Interviewer: The target is ketosteroid isomerase from Alphaproteobacteria: MANSRSEIETKAAVERNRQALDRYASAWLAGDRAALAACYHDDFTLHYFGRNPLAGDHSGKAAALGILAEVTRRTNRRLLAIVDVMAGPERSGLLVRERFERDGKTAEVERLLAYTVRDGLLSECWVYDQDQAVVDAFLA

The starting design is a 63-residue minibinder: MSFKEELRLFFELAELKRKEGWSEEEIDQFIERYARRLLEEMGLSPAEREELEFAKLWFRYGP

Co-folded model of the target and the binder:
């Protein structure tokens, strides 16, 4: 039987993960910070990379969201586009373009945001930057 | 009301003010006043105070 119980469960997981990412993407495009915060699991962990003061593993929703907000405080970070929404049974992702601005300089950066989902909420995020050196320079 | 419930209400009220066209300065003043009230009235644990500070940053600056 091609539609085994395991295949049905995998498709259901992908659908739940897609719904969680779709909610998050919609809230982000709308600029609705309350809806955005509601998309995160209380145990959310953020993995931010690079050689900058904000890099590291930030466990807990408050700490992780604080890091994301601090990036914006330093750089006036703005979402330019959500290029793609991707969902799999284990990992899901957003490919995004963002604009950073600081001290009269600007850059557009492309980022792949990889996620896990638990209980319909975002539980982990890895921020993979196309050009980490540019991001590091803006966050210094 | 619990601290978690107060934070949820805080986010909802702040977002409503943004949708109603309040200036960023007016919203910032609301954020500081609401947070001060919680600190003064609720006897927050160190962890809850940290959570409140990060919540203030989130609503001021976003993701």
């Amino acid at each position: 039987m091609a539609n085994s119980r395991s295949e049905i469960e995998t498709k259901a997981a992908v659908e739940r993960n897609r719904q969680a990412l779709d909610r998050y993407a919609s809230a982000w495009l709308a600029g609705d910070r309350a809806a955005l915060a509601a998309c995160y699991h209380d145990d959310f962990t953020l993995h931010y990379f690079g050689r900058n003061p904000l890099a590291g593993d930030h466990s807990g929703k408050a700490a992780a969201l604080g890091i994301l907000a601090e990036v914006t405080r330093r750089t006036n970070r703005r979402l330019l586009a959500i290029v793609d929404v991707m969902a799999g049974p284990e990992r899901s992702g957003l490919l995004v373009r963002e604009r950073f601005e600081r001290d009269g300089k600007t850059a557009e950066v492309e980022r792949l945001l990889a996620y896990t989902v638990r209980d319909g909420l975002l539980s982990e995020c890895w921020v993979y930057d196309q050009d980490q050196a540019v991001v590091d320079a803006f966050l210094a | 009301m619990s601290f978690k419930e107060e934070l949820r209400l805080f986010f909802e009220l702040a977002e409503l003010k943004r949708k109603e066209g309040w200036s960023e300065e007016e919203i910032d003043q609301f954020i500081e006043r609401y947070a001060r009230r919680l600190l003064e009235e609720m006897g927050l644990s160190p962890a809850e105070r940290e959570e409140l500070e990060f919540a203030k940053l989130w609503f001021r600056y976003g993701p």

Where do they meet?

Designer: Binder helix 1 lies against target Asp32, Ala34 and Ala37. Helix 3 and the tail reach target Arg33, Leu36 and the stretch from Ala62 to Arg77. None of these binders has been made or tested; structures and outcomes alike are computed. Each candidate makes swaps in the template, the best binder so far.

Interviewer: Take arginine in place of Glu15, methionine in place of Arg18 and lysine in place of Arg60. Glu15 touches target Asp32 and Ala34, Arg18 lies near target Arg33, and Arg60's backbone hydrogen-bonds to that arginine. Is the predicted binding weaker, or stronger?

Designer: Weaker, most likely. No reliable bound arrangement emerges, so contacts cannot explain it.

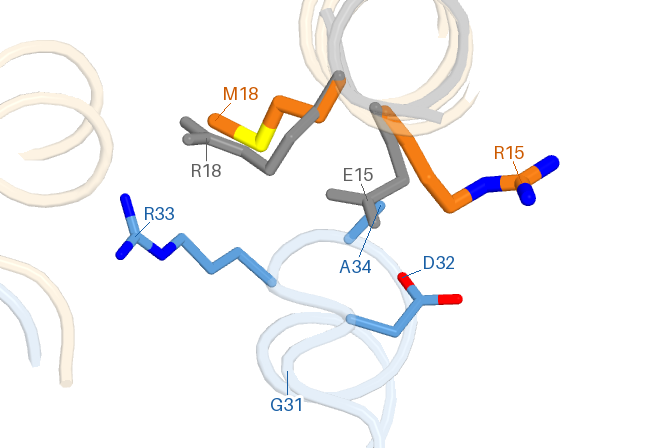
Arginine in place of Glu15 and methionine in place of Arg18, overlaid on the template's pose near target Asp32 and Arg33, with old side chains gray, new ones orange and target residues blue. Dashes in these pictures mark polar contacts in a single prediction; a bond that most other predictions lack is treated as absent in the text.

Interviewer: Now alanine in place of Leu57, which touches target Ala69, and isoleucine in place of Phe59, which rests against target Arg33 and bonds to it through the backbone. True or false: this outperforms the template.

Designer: True, by a large predicted margin, and it becomes the template. Ala57 only grazes target Ala69, while Ile59 keeps the hydrogen bond without the packing. Less bulk may let helix 3 settle better, though neither swap is isolated.

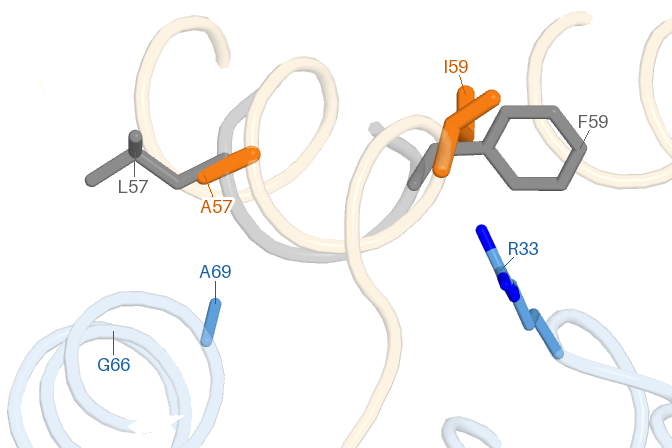
Alanine in place of Leu57 and isoleucine in place of Phe59, with target Arg33 and Ala69.

Interviewer: Phe11 covers target Ala34 and Ala37, and Ile59's backbone bonds to target Arg33. Is histidine in place of Phe11, with arginine in place of Ile59, expected to strengthen binding?

Designer: No, it probably weakens it greatly, and the binder's placement is uncertain. Polar histidine may suit the alanines poorly, and the new arginine may repel target Arg33.

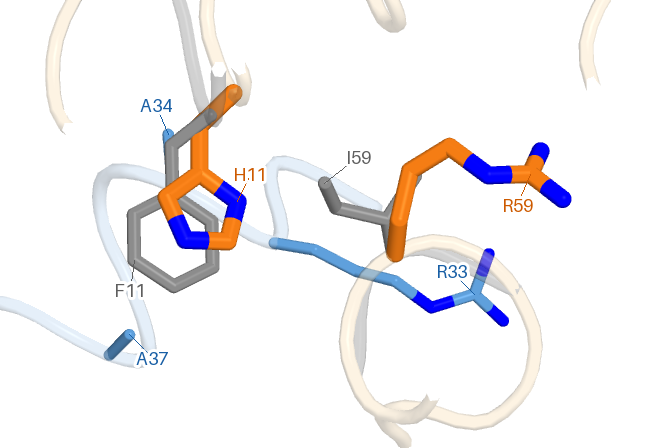
Histidine in place of Phe11 and arginine in place of Ile59, with target Arg33, Ala34 and Ala37.

Interviewer: Consider arginine in place of Lys19, which salt-bridges target Asp32, and phenylalanine back in place of Ile59, bonded to target Arg33. Weaker or stronger?

Designer: Much weaker, most likely. Both interactions survive, so they don't explain it. The result fits a preference for isoleucine at 59, but the other swap could be responsible.

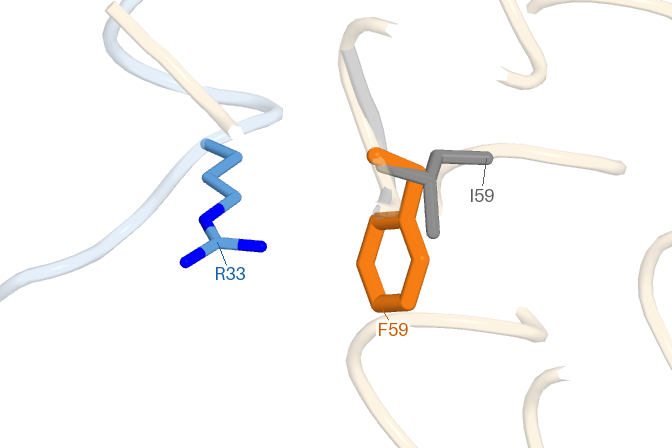
Phenylalanine in place of Ile59, beside target Arg33.

Interviewer: Next, arginine in place of Glu15, glutamate in place of Phe54 and tryptophan in place of Gly62. On the target, Glu15 contacts Asp32 through Ala34, Phe54 touches Ala62, and Gly62 brushes Arg33, Leu68, Ala69 and Thr72. True or false: this is expected to bind better.

Designer: False, it is predicted to fall far short, with no dependable placement. Tryptophan may be too large for the space around the tail's glycine.

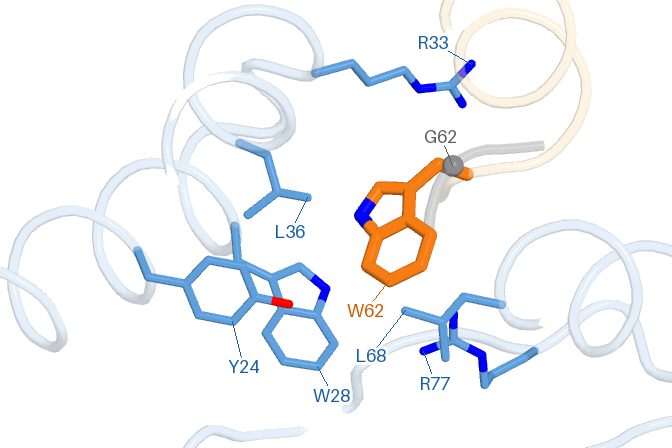
Tryptophan in place of Gly62, among target Trp28, Arg33, Leu36 and Leu68.

Interviewer: Glu15 touches target Ala34 and the like-charged Asp32, and hydrogen-bonds to target Arg33's backbone. Is arginine in place of Glu15, alone, predicted to strengthen binding?

Designer: Yes, likely, and this becomes the template. Arg15 salt-bridges target Asp32, plausibly turning repulsion into attraction, while binder Lys19 loses its own bridge there. The earlier losses involving this swap may therefore stem from its companions.

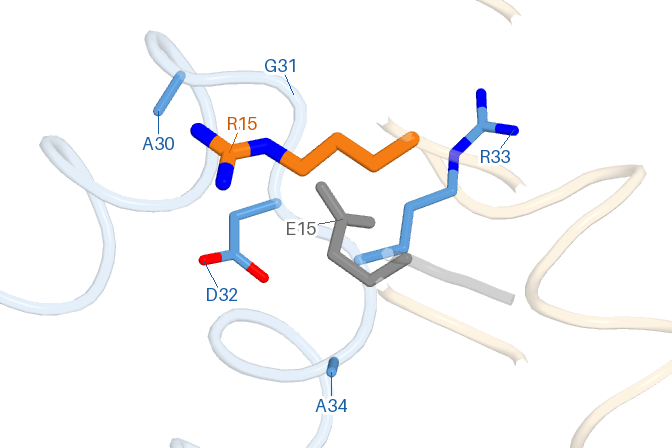
Arginine in place of Glu15, with target Asp32, Arg33 and Ala34.

Interviewer: Then glutamate in place of that bridging Arg15, valine in place of Glu50, which has no lasting target contact, and glutamate in place of Phe54, now against target Ala37 and Leu65. Weaker or stronger?

Designer: Stronger, most likely, and all three carry forward. Glu54 lies against target Ala62, Ala63 and Gly66, hydrogen-bonding to Ala63's backbone. Glu15 resumes its earlier contacts, Lys19 regains target Asp32, and Lys4 bridges to target Asp42. These gains may outweigh the returning repulsion, but no single swap can take the credit.

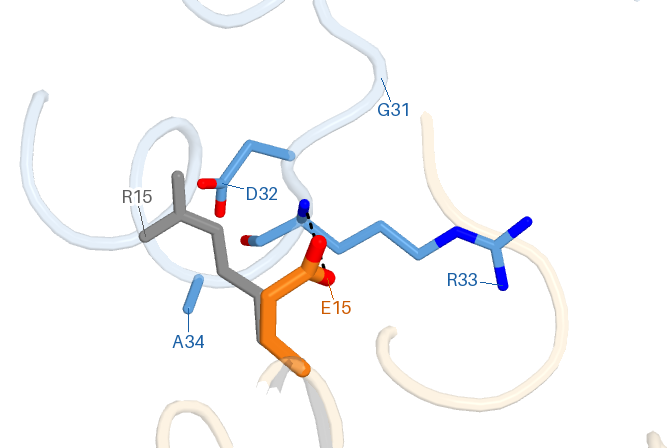
Glutamate in place of Arg15, with the old binder overlaid on the new pose near target Asp32, Arg33 and Ala34.

Interviewer: Binder Pro63 nestles against target Trp28 and Leu36, its backbone bonding to target Thr72 and Arg77. True or false: glutamine in place of Pro63 outperforms the template.

Designer: False, it is expected to underperform. Gln63 touches and hydrogen-bonds to target Arg77 but leaves the other three. Polar bonds apparently don't repay the loss of the ring's hydrophobic fit.

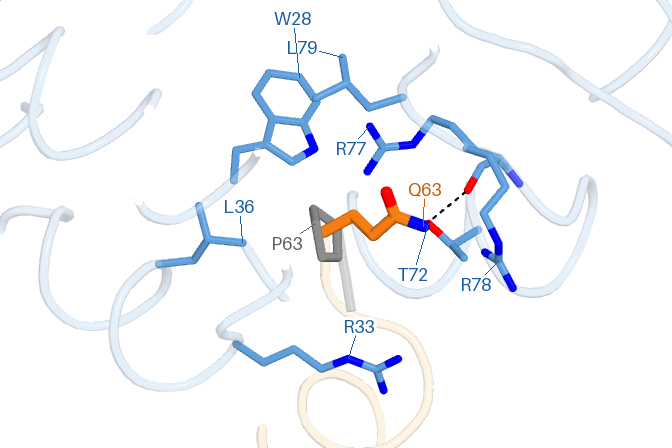
Glutamine in place of Pro63, with target Trp28, Leu36, Thr72 and Arg77.

Interviewer: Try alanine in place of Lys19, lysine in place of Arg60 and phenylalanine in place of Tyr61. Their respective target partners are Asp32, Arg33, and the patch of Ala69, Thr72 and Arg73. Is that expected to strengthen binding?

Designer: No, it probably weakens it sharply. Lys60 and Phe61 keep those partners, but Ala19 loses the salt bridge, and binder Glu54 lets go of target Ala63. The missing charge is a plausible cause, though not isolated.

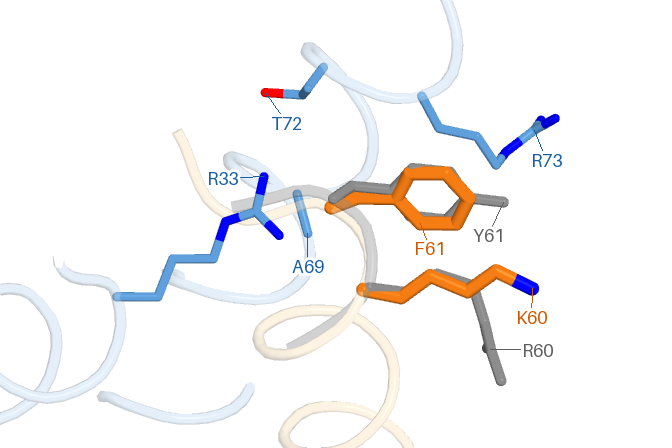
Phenylalanine in place of Tyr61 and lysine in place of Arg60, with target Arg33, Ala69, Thr72 and Arg73.

Interviewer: What about asparagine in place of Arg8, serine in place of Phe11 and methionine in place of Lys19? Arg8 has no regular partner, Phe11 covers target Ala34 and Ala37, and Lys19 bridges target Asp32. Weaker or stronger?

Designer: Far weaker, most likely. Ser11 only skims target Ala34, and neither Asn8 nor Met19 holds a contact. Helix 1 seems to lose a hydrophobic anchor and a charged one together.

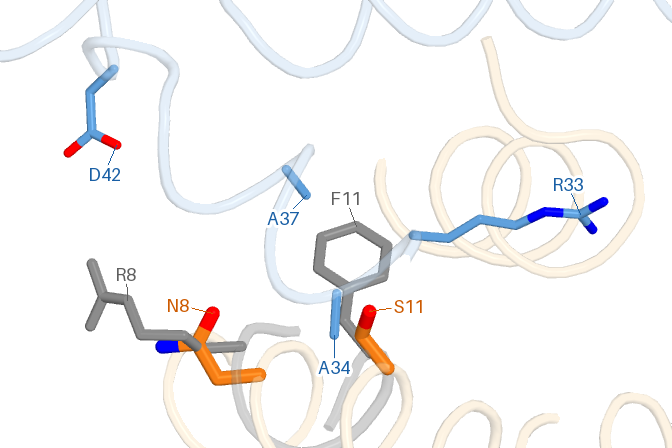
Serine in place of Phe11 and asparagine in place of Arg8, with target Ala34, Ala37 and Asp42.

Interviewer: True or false: serine in place of Phe11 alone, over those same two target alanines, beats the template.

Designer: False, it is predicted to do far worse. Ser11 touches target Ala34 but not Ala37. This swap suffices for a large loss, probably because small alanines leave a flat, nonpolar surface that a broad ring covers well.

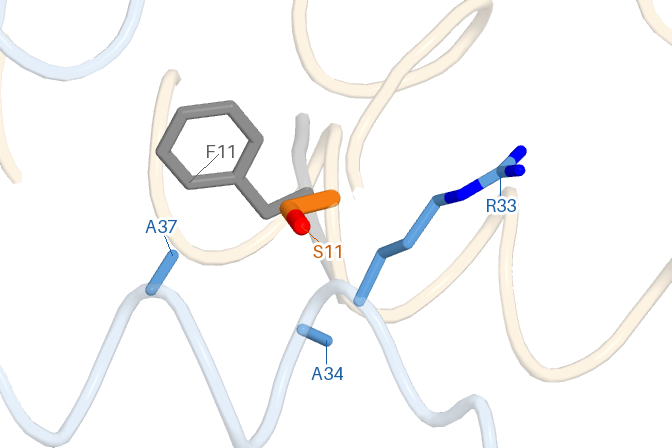
Serine in place of Phe11, with target Ala34 and Ala37.

Interviewer: Glu15 contacts target Asp32 through Ala34, and Gly62 lightly brushes target Arg33 and the helix around Ala69. Is tyrosine in place of Glu15, with glutamine in place of Gly62, predicted to help binding?

Designer: No, it probably hurts badly. Without a trustworthy bound structure, I can only suggest crowding; both candidates so far that enlarge Gly62 fare poorly.

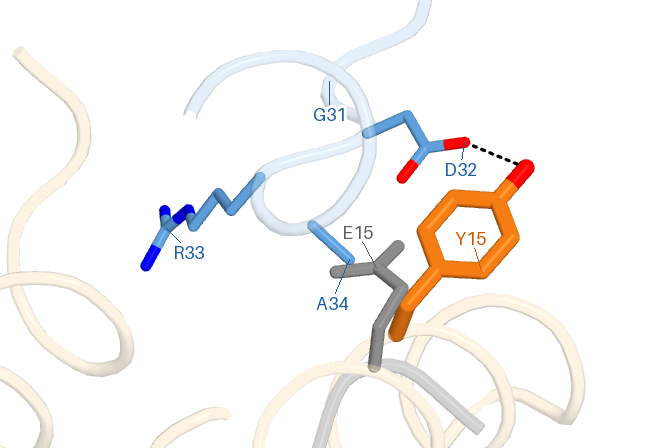
Tyrosine in place of Glu15, with target Asp32, Arg33 and Ala34.

Interviewer: Pair glutamine in place of that lightly touching Gly62 with aspartate in place of Pro63, which rests on target Trp28 and Leu36. Weaker or stronger?

Designer: Much weaker, most likely, again with no clear placement. The tail may need glycine's backbone freedom, and aspartate would bring charge to a hydrophobic patch.

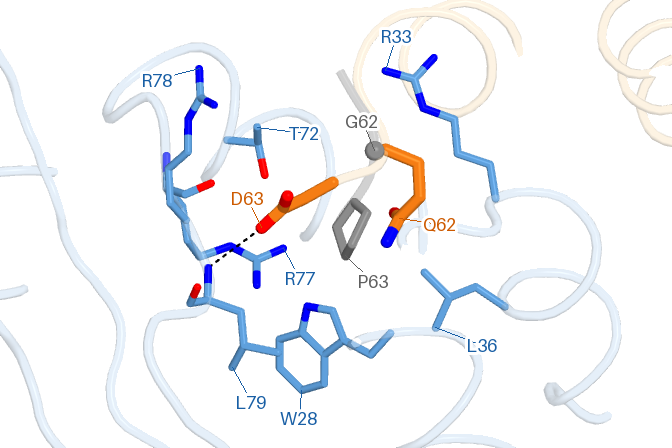
Aspartate in place of Pro63 and glutamine in place of Gly62, with target Trp28, Leu36 and Arg77.

Interviewer: Take isoleucine in place of Ala57, which grazes target Ala69, and tyrosine in place of Trp58, which contacts target Leu36, Ala37, Leu65 and Leu68 and bonds to Arg33's backbone. True or false: this outperforms the template.

Designer: False, the predicted loss is large. Ile57 meets target Ala69 and Glu70. Tyr58 keeps the hydrogen bond but trades target Leu36 and Leu68 for Arg33 and Ala69. Its smaller ring may underfill the leucine pocket, or bulk at 57 may interfere.

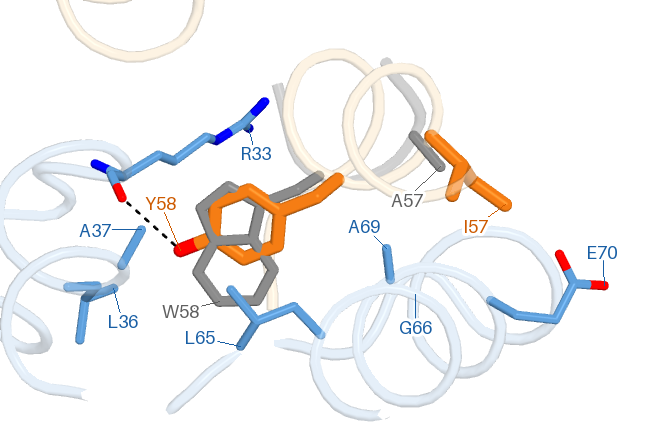
Tyrosine in place of Trp58 and isoleucine in place of Ala57, with target Arg33, Leu36, Leu65 and Ala69.

Interviewer: Now arginine in place of Lys4, lysine in place of Glu12 and tyrosine in place of Glu51. Lys4 bridges target Asp42, Glu12 skims target Ala34, and Glu51 touches target Ala62. Are these swaps predicted to strengthen binding?

Designer: No, it is expected to be far weaker. The binder finds no convincing position, leaving the cause unclear.

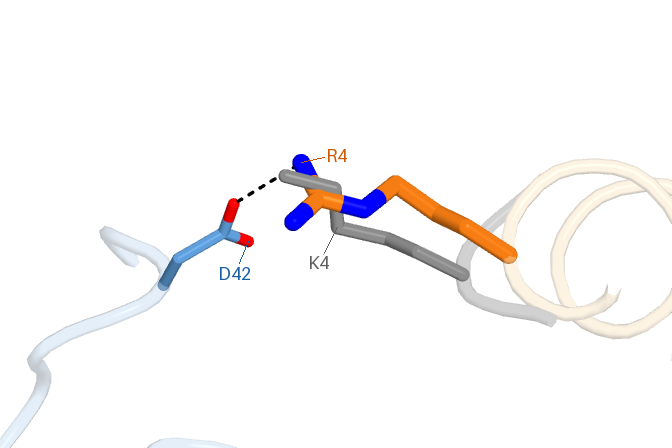
Arginine in place of Lys4, beside target Asp42.

Interviewer: Consider tyrosine in place of Glu54, bonded to target Ala63's backbone, and valine in place of Trp58, among the target's leucines. Weaker or stronger?

Designer: Far weaker, most likely. Tyr54 keeps the packing but loses the hydrogen bond, and Val58 reaches only target Leu65. A largely emptied pocket is the likely reason, although the swaps aren't separated.

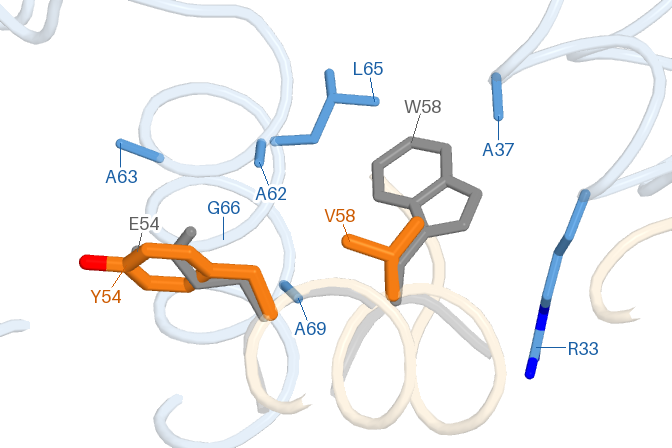
Valine in place of Trp58 and tyrosine in place of Glu54, with target Ala37, Ala63 and Leu65.

Interviewer: Which design comes out best overall?

Designer: The one with valine in place of Glu50, glutamate in place of Phe54, alanine in place of Leu57 and isoleucine in place of Phe59. It is predicted to bind far better than the start, with a confidently modelled interface.

Its sequence is: MSFKEELRLFFELAELKRKEGWSEEEIDQFIERYARRLLEEMGLSPAERVELEEAKAWIRYGP

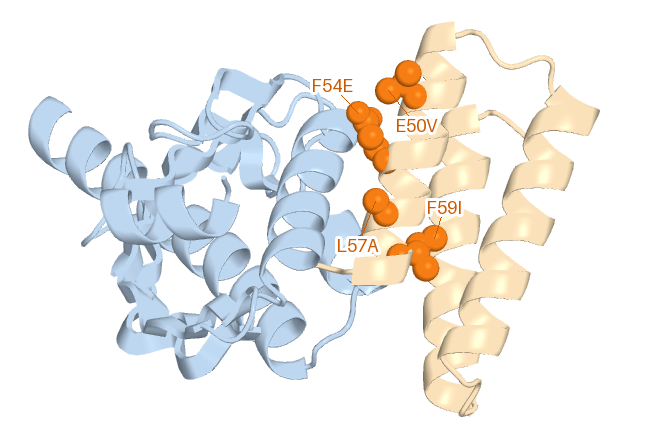
The final complex, with the target pale blue, the binder pale orange and side chains that differ from the start as orange spheres.

Interviewer: What does this target want from a binder?

Designer: The predictions favor nonpolar rings at three places: Phe11 over target Ala34 and Ala37, Trp58 among the target's leucines, and Pro63 against target Trp28 and Leu36. They also favor a positive partner for target Asp32, either Lys19 or Arg15. In the best model, Lys4 pairs with target Asp42, Glu54 bonds to target Ala63's backbone, Tyr61 covers target Ala69, Thr72 and Arg73, and the binder's backbone at 59 and 60 holds target Arg33.

Single swaps argue against serine at 11 and glutamine at 63. Less certainly, since the evidence comes from combined swaps, the predictions favor a small residue at 57 and isoleucine at 59, and disfavor shrinking Trp58, making position 19 neutral or adding a side chain to Gly62.